# Mutating a minibinder against ribonuclease VapC

The target, ribonuclease VapC from Acidobacteriota: MSESTLLDSNILIDYLRGRSEAVEFVEGLKTVPRISAVTVAELYAGVRDGREREVLDRLVASFEIVDVDEVIAVMGGLLKRQFARSHGIGIADAIIAATARVAGSKLATLNTKHFPMFPDIEAPYERA

The starting 63-residue minibinder: SRYLRRRAAALARGASRYAGSPDPVVLRNVVRIQQLAEIGTELALRVARFILKMTRRRVARQQ

Predicted complex (target, then binder):
């Protein structure tokens, strides 16, 4: 059984900025990482044209992208409904959580408080 | 810089070893690594190294 990793945008942003903890974590993964289509959208919302965009295109193409299908969308909506008031989670985080569950992937994120549906989740490194 | 050009050349050579692969994912990765090596920035070469590592792992699993 594959234990793939689903990467969150904040880890990928740290990786692109060259933060050593993120570089070590991402480059240490044993399998091709997965990312949500929502995470792809988040990365492209912040990218600048030119060489940054060219590098991002190739990085994203090297990952396994998990689309938001009906199953993931329904589960994400229900997770947001369940946790929005208590934890302030947004629809993007709820869809990412649903993606991890449906894909059977371990979610990697620094924003562990946004994922109360995963009570044992731990960040793979700390921002000092 | 001379340092970055040397890294780029090494990554491009590493990728070219897989240019004869029958696996279209591997072939696309070879092209991506070569394009990143031509960009030549520190970020591009970091990404190229990551893609090369993943490519090697993919080929190893097929054996």
């Amino acid at each position: 059984m594959s234990e793939s990793t689903l990467l969150d945008s904040n880890i990928l942003i740290d990786y692109l900025r060259g933060r050593s903890e993120a570089v070590e974590f991402v480059e240490g993964l044993k399998t091709v990482p997965r990312i949500s289509a929502v995470t792809v959208a988040e990365l492209y919302a912040g990218v600048r044209d030119g060489r940054e965009r060219e590098v991002l295109d190739r990085l994203v193409a090297s990952f396994e992208i998990v689309d938001v299908d009906e199953v993931i969308a329904v589960m994400g909506g229900l997770l947001k409904r369940q946790f929005a008031r208590s934890h302030g989670i947004g629809i993007a985080d709820a869809i990412i959580a649903a993606t991890a569950r449906v894909a059977g992937s371990k979610l990697a994120t620094l924003n562990t408080k946004h994922f109360p549906m995963f009570p044992d989740i731990e960040a793979p490194y700390e921002r000092a | 810089s001379r340092y970055l050009r040397r890294r780029a050349a090494a990554l491009a050579r590493g990728a070219s070893r897989y240019a004869g692969s029958p696996d279209p994912v591997v072939l696309r990765n070879v092209v991506r690594i070569q394009q990143l090596a031509e960009i030549g920035t520190e970020l591009a070469l970091r990404v190229a190294r990551f893609i090369l590592k993943m490519t090697r792992r993919r080929v190893a699993r097929q054996q």

The site is a largely helical target surface where hydrophobic Tyr15, Leu16, Val26, Val55, Leu59 and Phe63 are bordered by charged Glu27, Arg51 and Arg58. The binder meets it with its second and third helices.

Structures and binding outcomes here are all computed predictions, never measurements. Each candidate carries mutations to the reference, the best binder so far, and is compared with it.

## Ile39→Phe

Q: Does predicted binding go down after Ile39→Phe?

A: Yes, it goes down. Ile39, on helix 2, rests against target Arg51 and Val55. With phenylalanine the binder cannot be placed reliably, so its new contacts are unknown. The ring may be too bulky here.

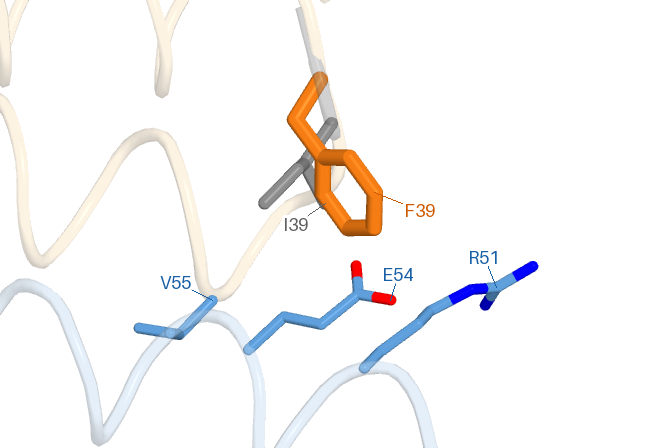
Ile39→Phe beside target Arg51, Glu54 and Val55, with the old side chain gray, the new one orange and target residues blue. The close-ups each come from a single predicted structure, whose polar contacts are dashed; a bond that most other predictions lack is treated as absent in the text.

## Gln35→Asp and Ala44→Leu

Q: Is the Gln35→Asp, Ala44→Leu candidate predicted to bind worse than the reference?

A: Yes, worse. Gln35, on helix 2, hydrogen-bonds to target Arg58, while Ala44, on helix 3, grazes target Val55. The candidate's placement is uncertain. Aspartate could pair with arginine but may be too short, or leucine may crowd the interface.

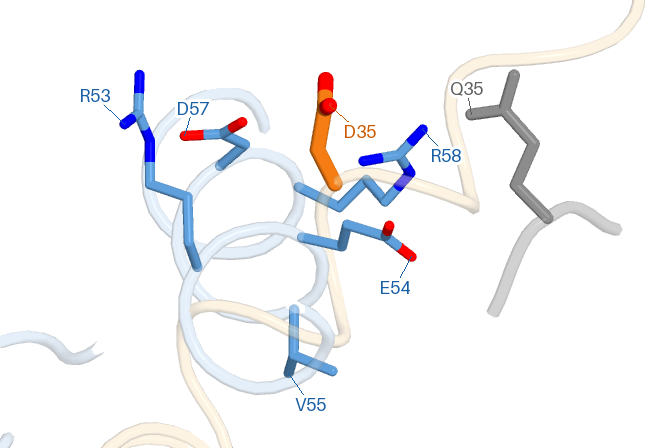
Gln35→Asp, overlaid on the reference pose, near target Glu54, Asp57 and Arg58.

## Gln35→Asp and Arg61→Trp

Q: What's the predicted binding verdict on Gln35→Asp with Arg61→Trp?

A: Unfavorable: weaker predicted binding. Binder Arg61, near the end of helix 3, only brushes target Lys30 and Thr31. Again no dependable pose emerges. Suspicion falls on the shared Asp35, though it is never tested alone.

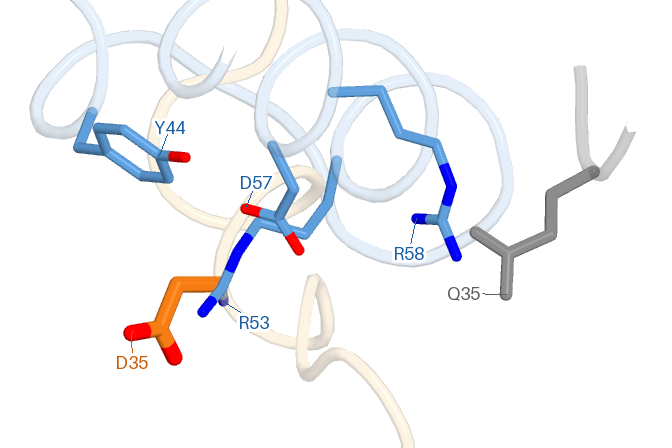
Gln35→Asp, overlaid on the reference pose, near target Arg53, Asp57 and Arg58.

## Gln35→Leu and Leu43→His

Q: How does predicted affinity change with Gln35→Leu and Leu43→His?

A: It falls, and the binder's position becomes unclear. Leucine at 35 cannot hydrogen-bond to target Arg58. Histidine puts a polar ring on helix 3 where Leu43 lies against hydrophobic target Leu16 and Val55. Either could be responsible.

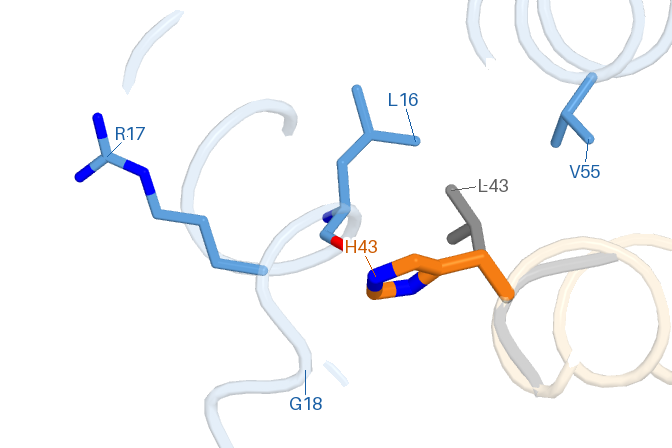
Leu43→His, overlaid on the reference pose, near target Leu16, Arg17 and Val55.

## Leu43→Ala

Q: Is the Leu43→Ala candidate a stronger predicted binder than the reference?

A: Yes, much stronger, and it becomes the reference. Alanine only skims target Leu16 and Val55, where leucine packs against them. Binder Arg46 gains a hydrogen bond to the backbone of target Tyr15, and binder Val47 reaches that same residue. Meanwhile binder Phe50 loses target Leu59, and binder Arg57 nears the like charge of target Lys30. Removing bulk probably lets helix 3 settle better overall.

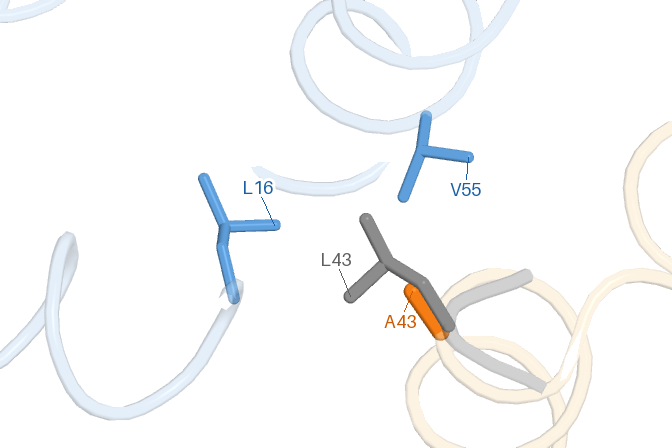
Leu43→Ala beside target Leu16 and Val55.

## Leu36→Phe and Arg46→Pro

Q: Would Leu36→Phe with Arg46→Pro be predicted to mature affinity?

A: No, it sharply erodes predicted affinity, leaving no credible pose. Leu36 sits against target Val55 and Arg58, and Arg46 hydrogen-bonds to the backbone of target Tyr15 and Leu16. Proline cannot make those bonds and tends to break helices, although the larger Phe36 may also contribute.

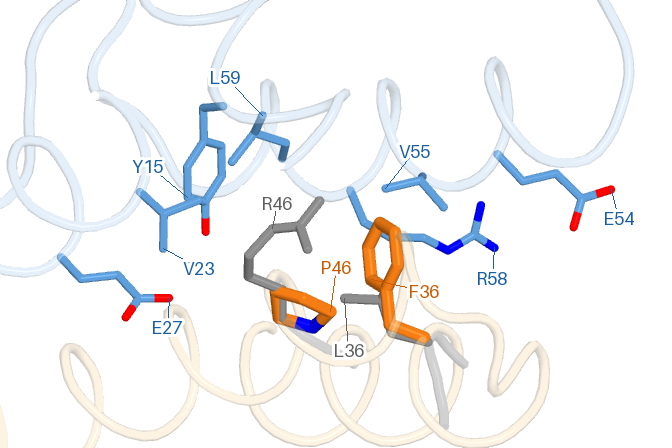
Arg46→Pro and Leu36→Phe, overlaid on the reference pose, with target Tyr15, Val23, Val55 and Arg58.

## Arg32→Leu and Phe50→Arg

Q: After Arg32→Leu and Phe50→Arg, does predicted binding drop?

A: Yes, steeply. Arg32, on helix 2, lies against target Arg58 and Ala61. Phe50, on helix 3, nestles among target Val26, Glu27, Pro33 and Phe63. The candidate has no reliable placement. Burying a charge in that mostly hydrophobic patch is a plausible cause, but the mutations come together.

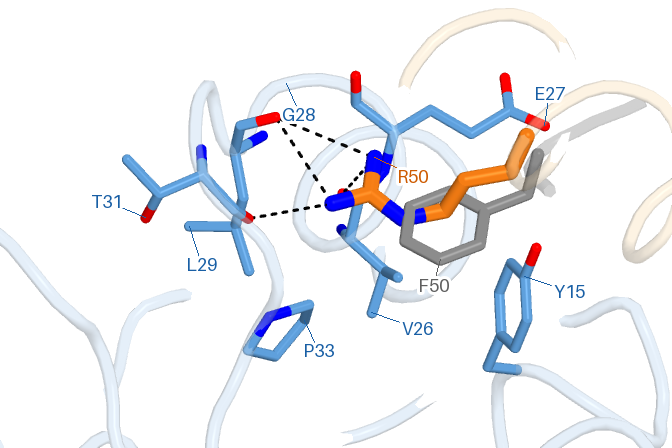
Phe50→Arg near target Tyr15, Val26, Glu27 and Pro33.

## Arg46→Lys

Q: Is the Arg46→Lys candidate expected to bind worse than the reference?

A: Yes, far worse, and its pose is unresolved. Besides its backbone partners, Arg46 touches the target's Tyr15 and Val23. Lysine keeps the charge but lacks the flat guanidinium group, which can donate hydrogen bonds in several directions. Charge alone seems insufficient here.

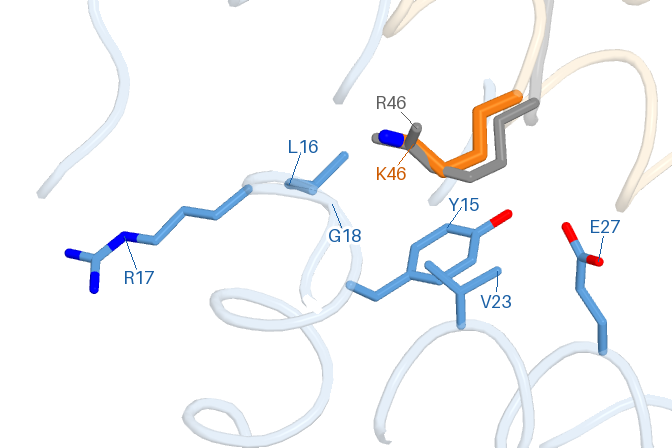
Arg46→Lys near target Tyr15, Leu16, Gly18 and Val23.

## Val47→Ile and Ile51→Leu

Q: What's the computed verdict on Val47→Ile with Ile51→Leu?

A: Very unfavorable: much weaker predicted binding. On helix 3, Ile47 keeps valine's contacts with target Tyr15 and Leu59 but loses Val55, while Leu51 still meets target Ser62. Binder Met54 gains target Lys30 and Thr31, but binder Leu36 stops packing against target Val55, as does binder Arg46 against target Tyr15. The fit appears sensitive even to conservative changes in shape.

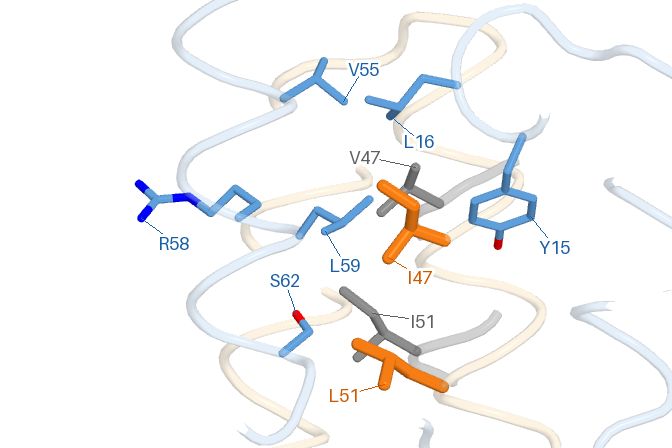
Val47→Ile and Ile51→Leu with target Tyr15, Val55, Leu59 and Ser62.

## Phe50→Tyr and Lys53→Leu

Q: What happens to predicted affinity with Phe50→Tyr and Lys53→Leu?

A: It rises, and both mutations enter the reference. Tyr50 keeps phenylalanine's partners. Further along helix 3, Leu53 packs against target Glu27, whose backbone hydrogen bond passes from binder Lys53 to binder Arg57. Binder Arg46 gains target Gly18 but loses Val23 and its bond to Tyr15, and binder Val47 also leaves Tyr15. Leucine's packing may help, but neither mutation is isolated.

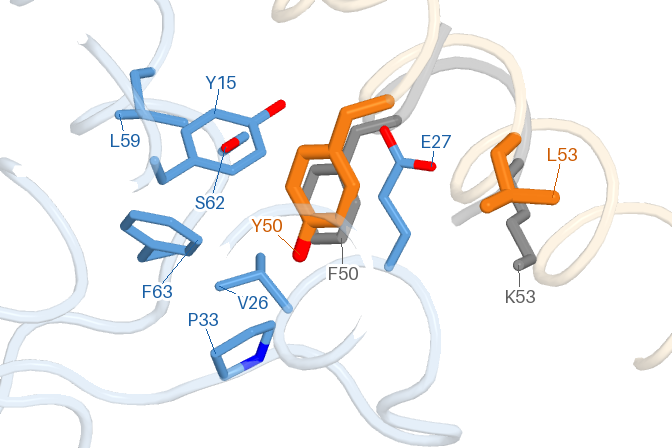
Phe50→Tyr and Lys53→Leu with target Val26, Glu27, Pro33 and Phe63.

## Ala44→Gly and Leu53→Phe

Q: Does Ala44→Gly with Leu53→Phe give a stronger predicted binder?

A: No, a far weaker one. Gly44 grazes target Val55 just as alanine does, and Phe53 has only slight contact with target Glu27. Binder Thr41 newly meets target Arg51. Glycine may loosen the helix, or the loss of leucine's packing may be what counts.

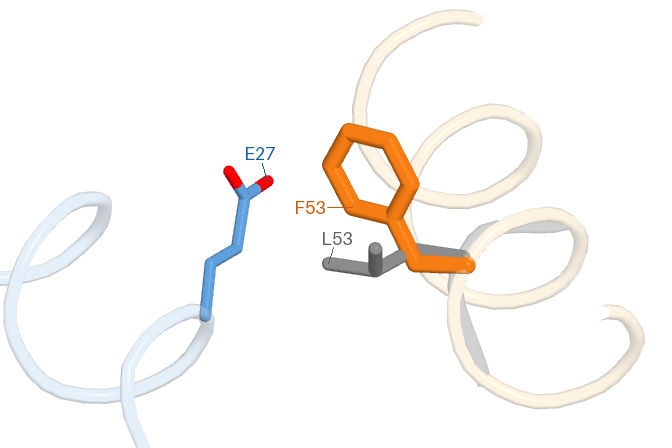
Leu53→Phe beside target Glu27.

## Tyr3→Arg

Q: Would Tyr3→Arg count as affinity-maturing in the predictions?

A: No, predicted affinity stays about flat, and the reference keeps Tyr3. Neither side chain at this helix 1 position makes lasting contact with the target, which probably explains the indifference.

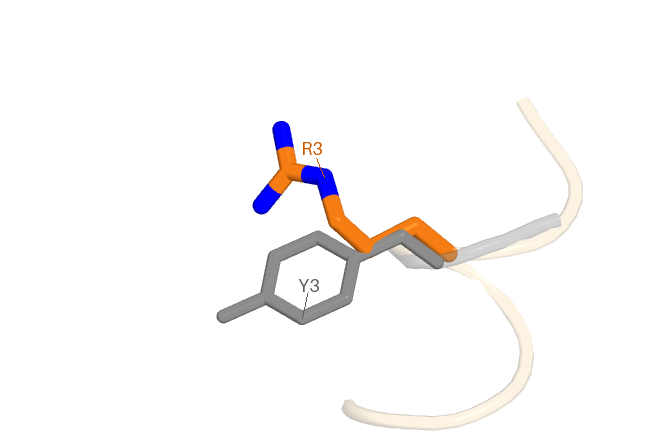
Tyr3→Arg, with no target residue close enough to draw.

## Tyr50→Ile and Ile51→Asp

Q: Does predicted binding decline after Tyr50→Ile and Ile51→Asp?

A: Yes, greatly. Ile50 picks up target Tyr15 but loses Pro33, and Asp51 trades packing against target Ser62 for a hydrogen bond to it. The binder shifts: its Ala43 and Arg49 gain packing on target Leu16 and Glu27, while its Leu36 and Ile39 lose target Val55 and Arg51, respectively. The gains apparently cannot offset removing a ring and adding a charge near hydrophobic surface.

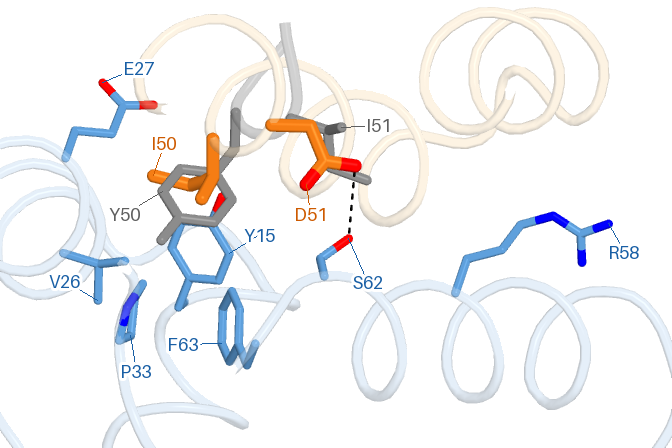
Tyr50→Ile and Ile51→Asp with target Tyr15, Pro33, Ser62 and Phe63.

## Arg32→Leu and Tyr50→Phe

Q: Is the Arg32→Leu, Tyr50→Phe candidate predicted to bind worse than the reference?

A: No, it's better, and it becomes the reference. Leu32 keeps target Arg58 and Ala61, adds Ser62 and removes a positive charge beside Arg58. Phe50 gives up target Glu27 for Tyr15 and Leu59. Binder Arg28 now hydrogen-bonds to the backbone of target Ser62, though binder Gln35 and Ile39 lose packing on target Arg58 and Arg51, respectively. Credit cannot be divided, but the result points to Arg50 as the likelier problem in the earlier Leu32 candidate.

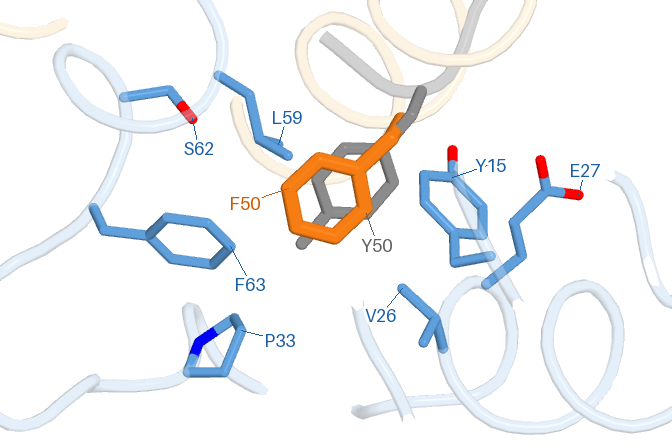
Tyr50→Phe among target Tyr15, Val26, Pro33, Leu59 and Phe63.

## Ile51→Lys

Q: What's the predicted verdict on Ile51→Lys?

A: Strongly unfavorable: much weaker predicted binding, with no trustworthy pose. Ile51 rests on target Ser62, and lysine would bring a like charge toward target Arg58. Since leucine and aspartate here also appear in losing candidates, isoleucine's branched, nonpolar shape may matter too.

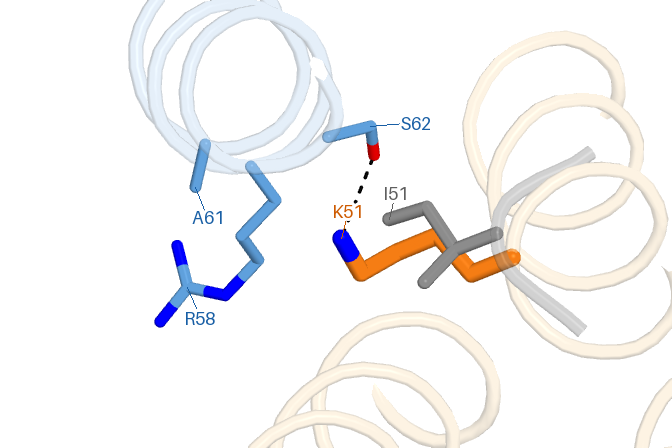
Ile51→Lys near target Arg58, Ala61 and Ser62.

## Gln35→Phe and Val47→Leu

Q: How does predicted affinity respond to Gln35→Phe and Val47→Leu?

A: It falls sharply, and the binding position is uncertain. Phe35 cannot keep glutamine's hydrogen bond to target Arg58, and Leu47 may overfill valine's space against target Val55 and Leu59. Their effects cannot be separated.

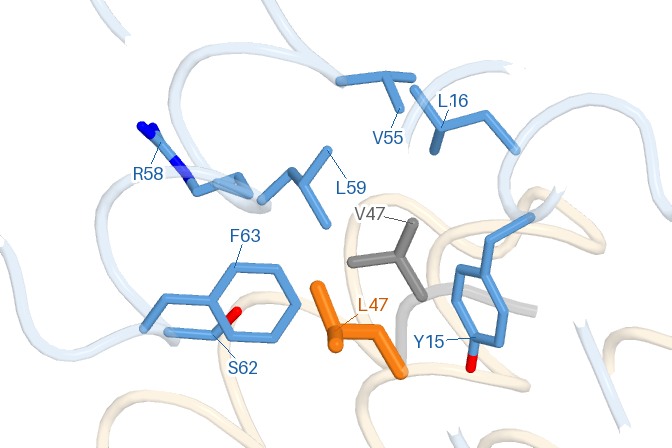
Val47→Leu near target Tyr15, Val55, Leu59 and Phe63.

## The resulting design

The best design is the reference produced by Arg32→Leu and Tyr50→Phe: SRYLRRRAAALARGASRYAGSPDPVVLRNVVLIQQLAEIGTEAALRVARFILLMTRRRVARQQ

It differs from the start by Arg32→Leu, Leu43→Ala and Lys53→Leu, with Phe50 restored. Its interface is modelled with confidence, and its predicted binding is far stronger than the starting design's.

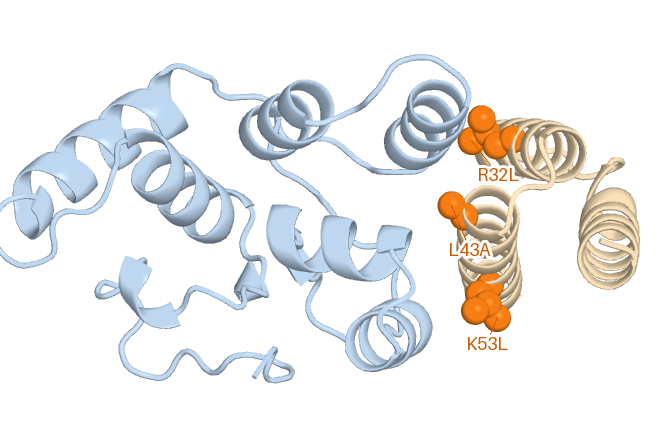
The whole final complex, with the target pale blue, the binder pale orange and side chains that differ from the start as orange spheres.

## What this target wants

On helix 3, the predictions favor a small residue at 43, arginine at 46 to bond with the backbone of target Tyr15 and Leu16, and isoleucine at 51 against target Ser62. Single mutations support these three choices. Paired mutations suggest keeping valine at 47, an aromatic ring at 50 in the hydrophobic patch, and leucine at 53 against target Glu27. Binder Arg49 forms a salt bridge with that glutamate and Arg57 bonds to the target backbone, though neither is tested.

On helix 2, the predictions favor Leu32, Gln35, Leu36 and Ile39 along the target helix bearing Val55 and Arg58, with only position 39 tested alone. They argue against extra bulk at 36, 39, 44 or 47, charge at 50 or 51, and proline or glycine in helix 3. Even similar side chains can be poor substitutes at this site.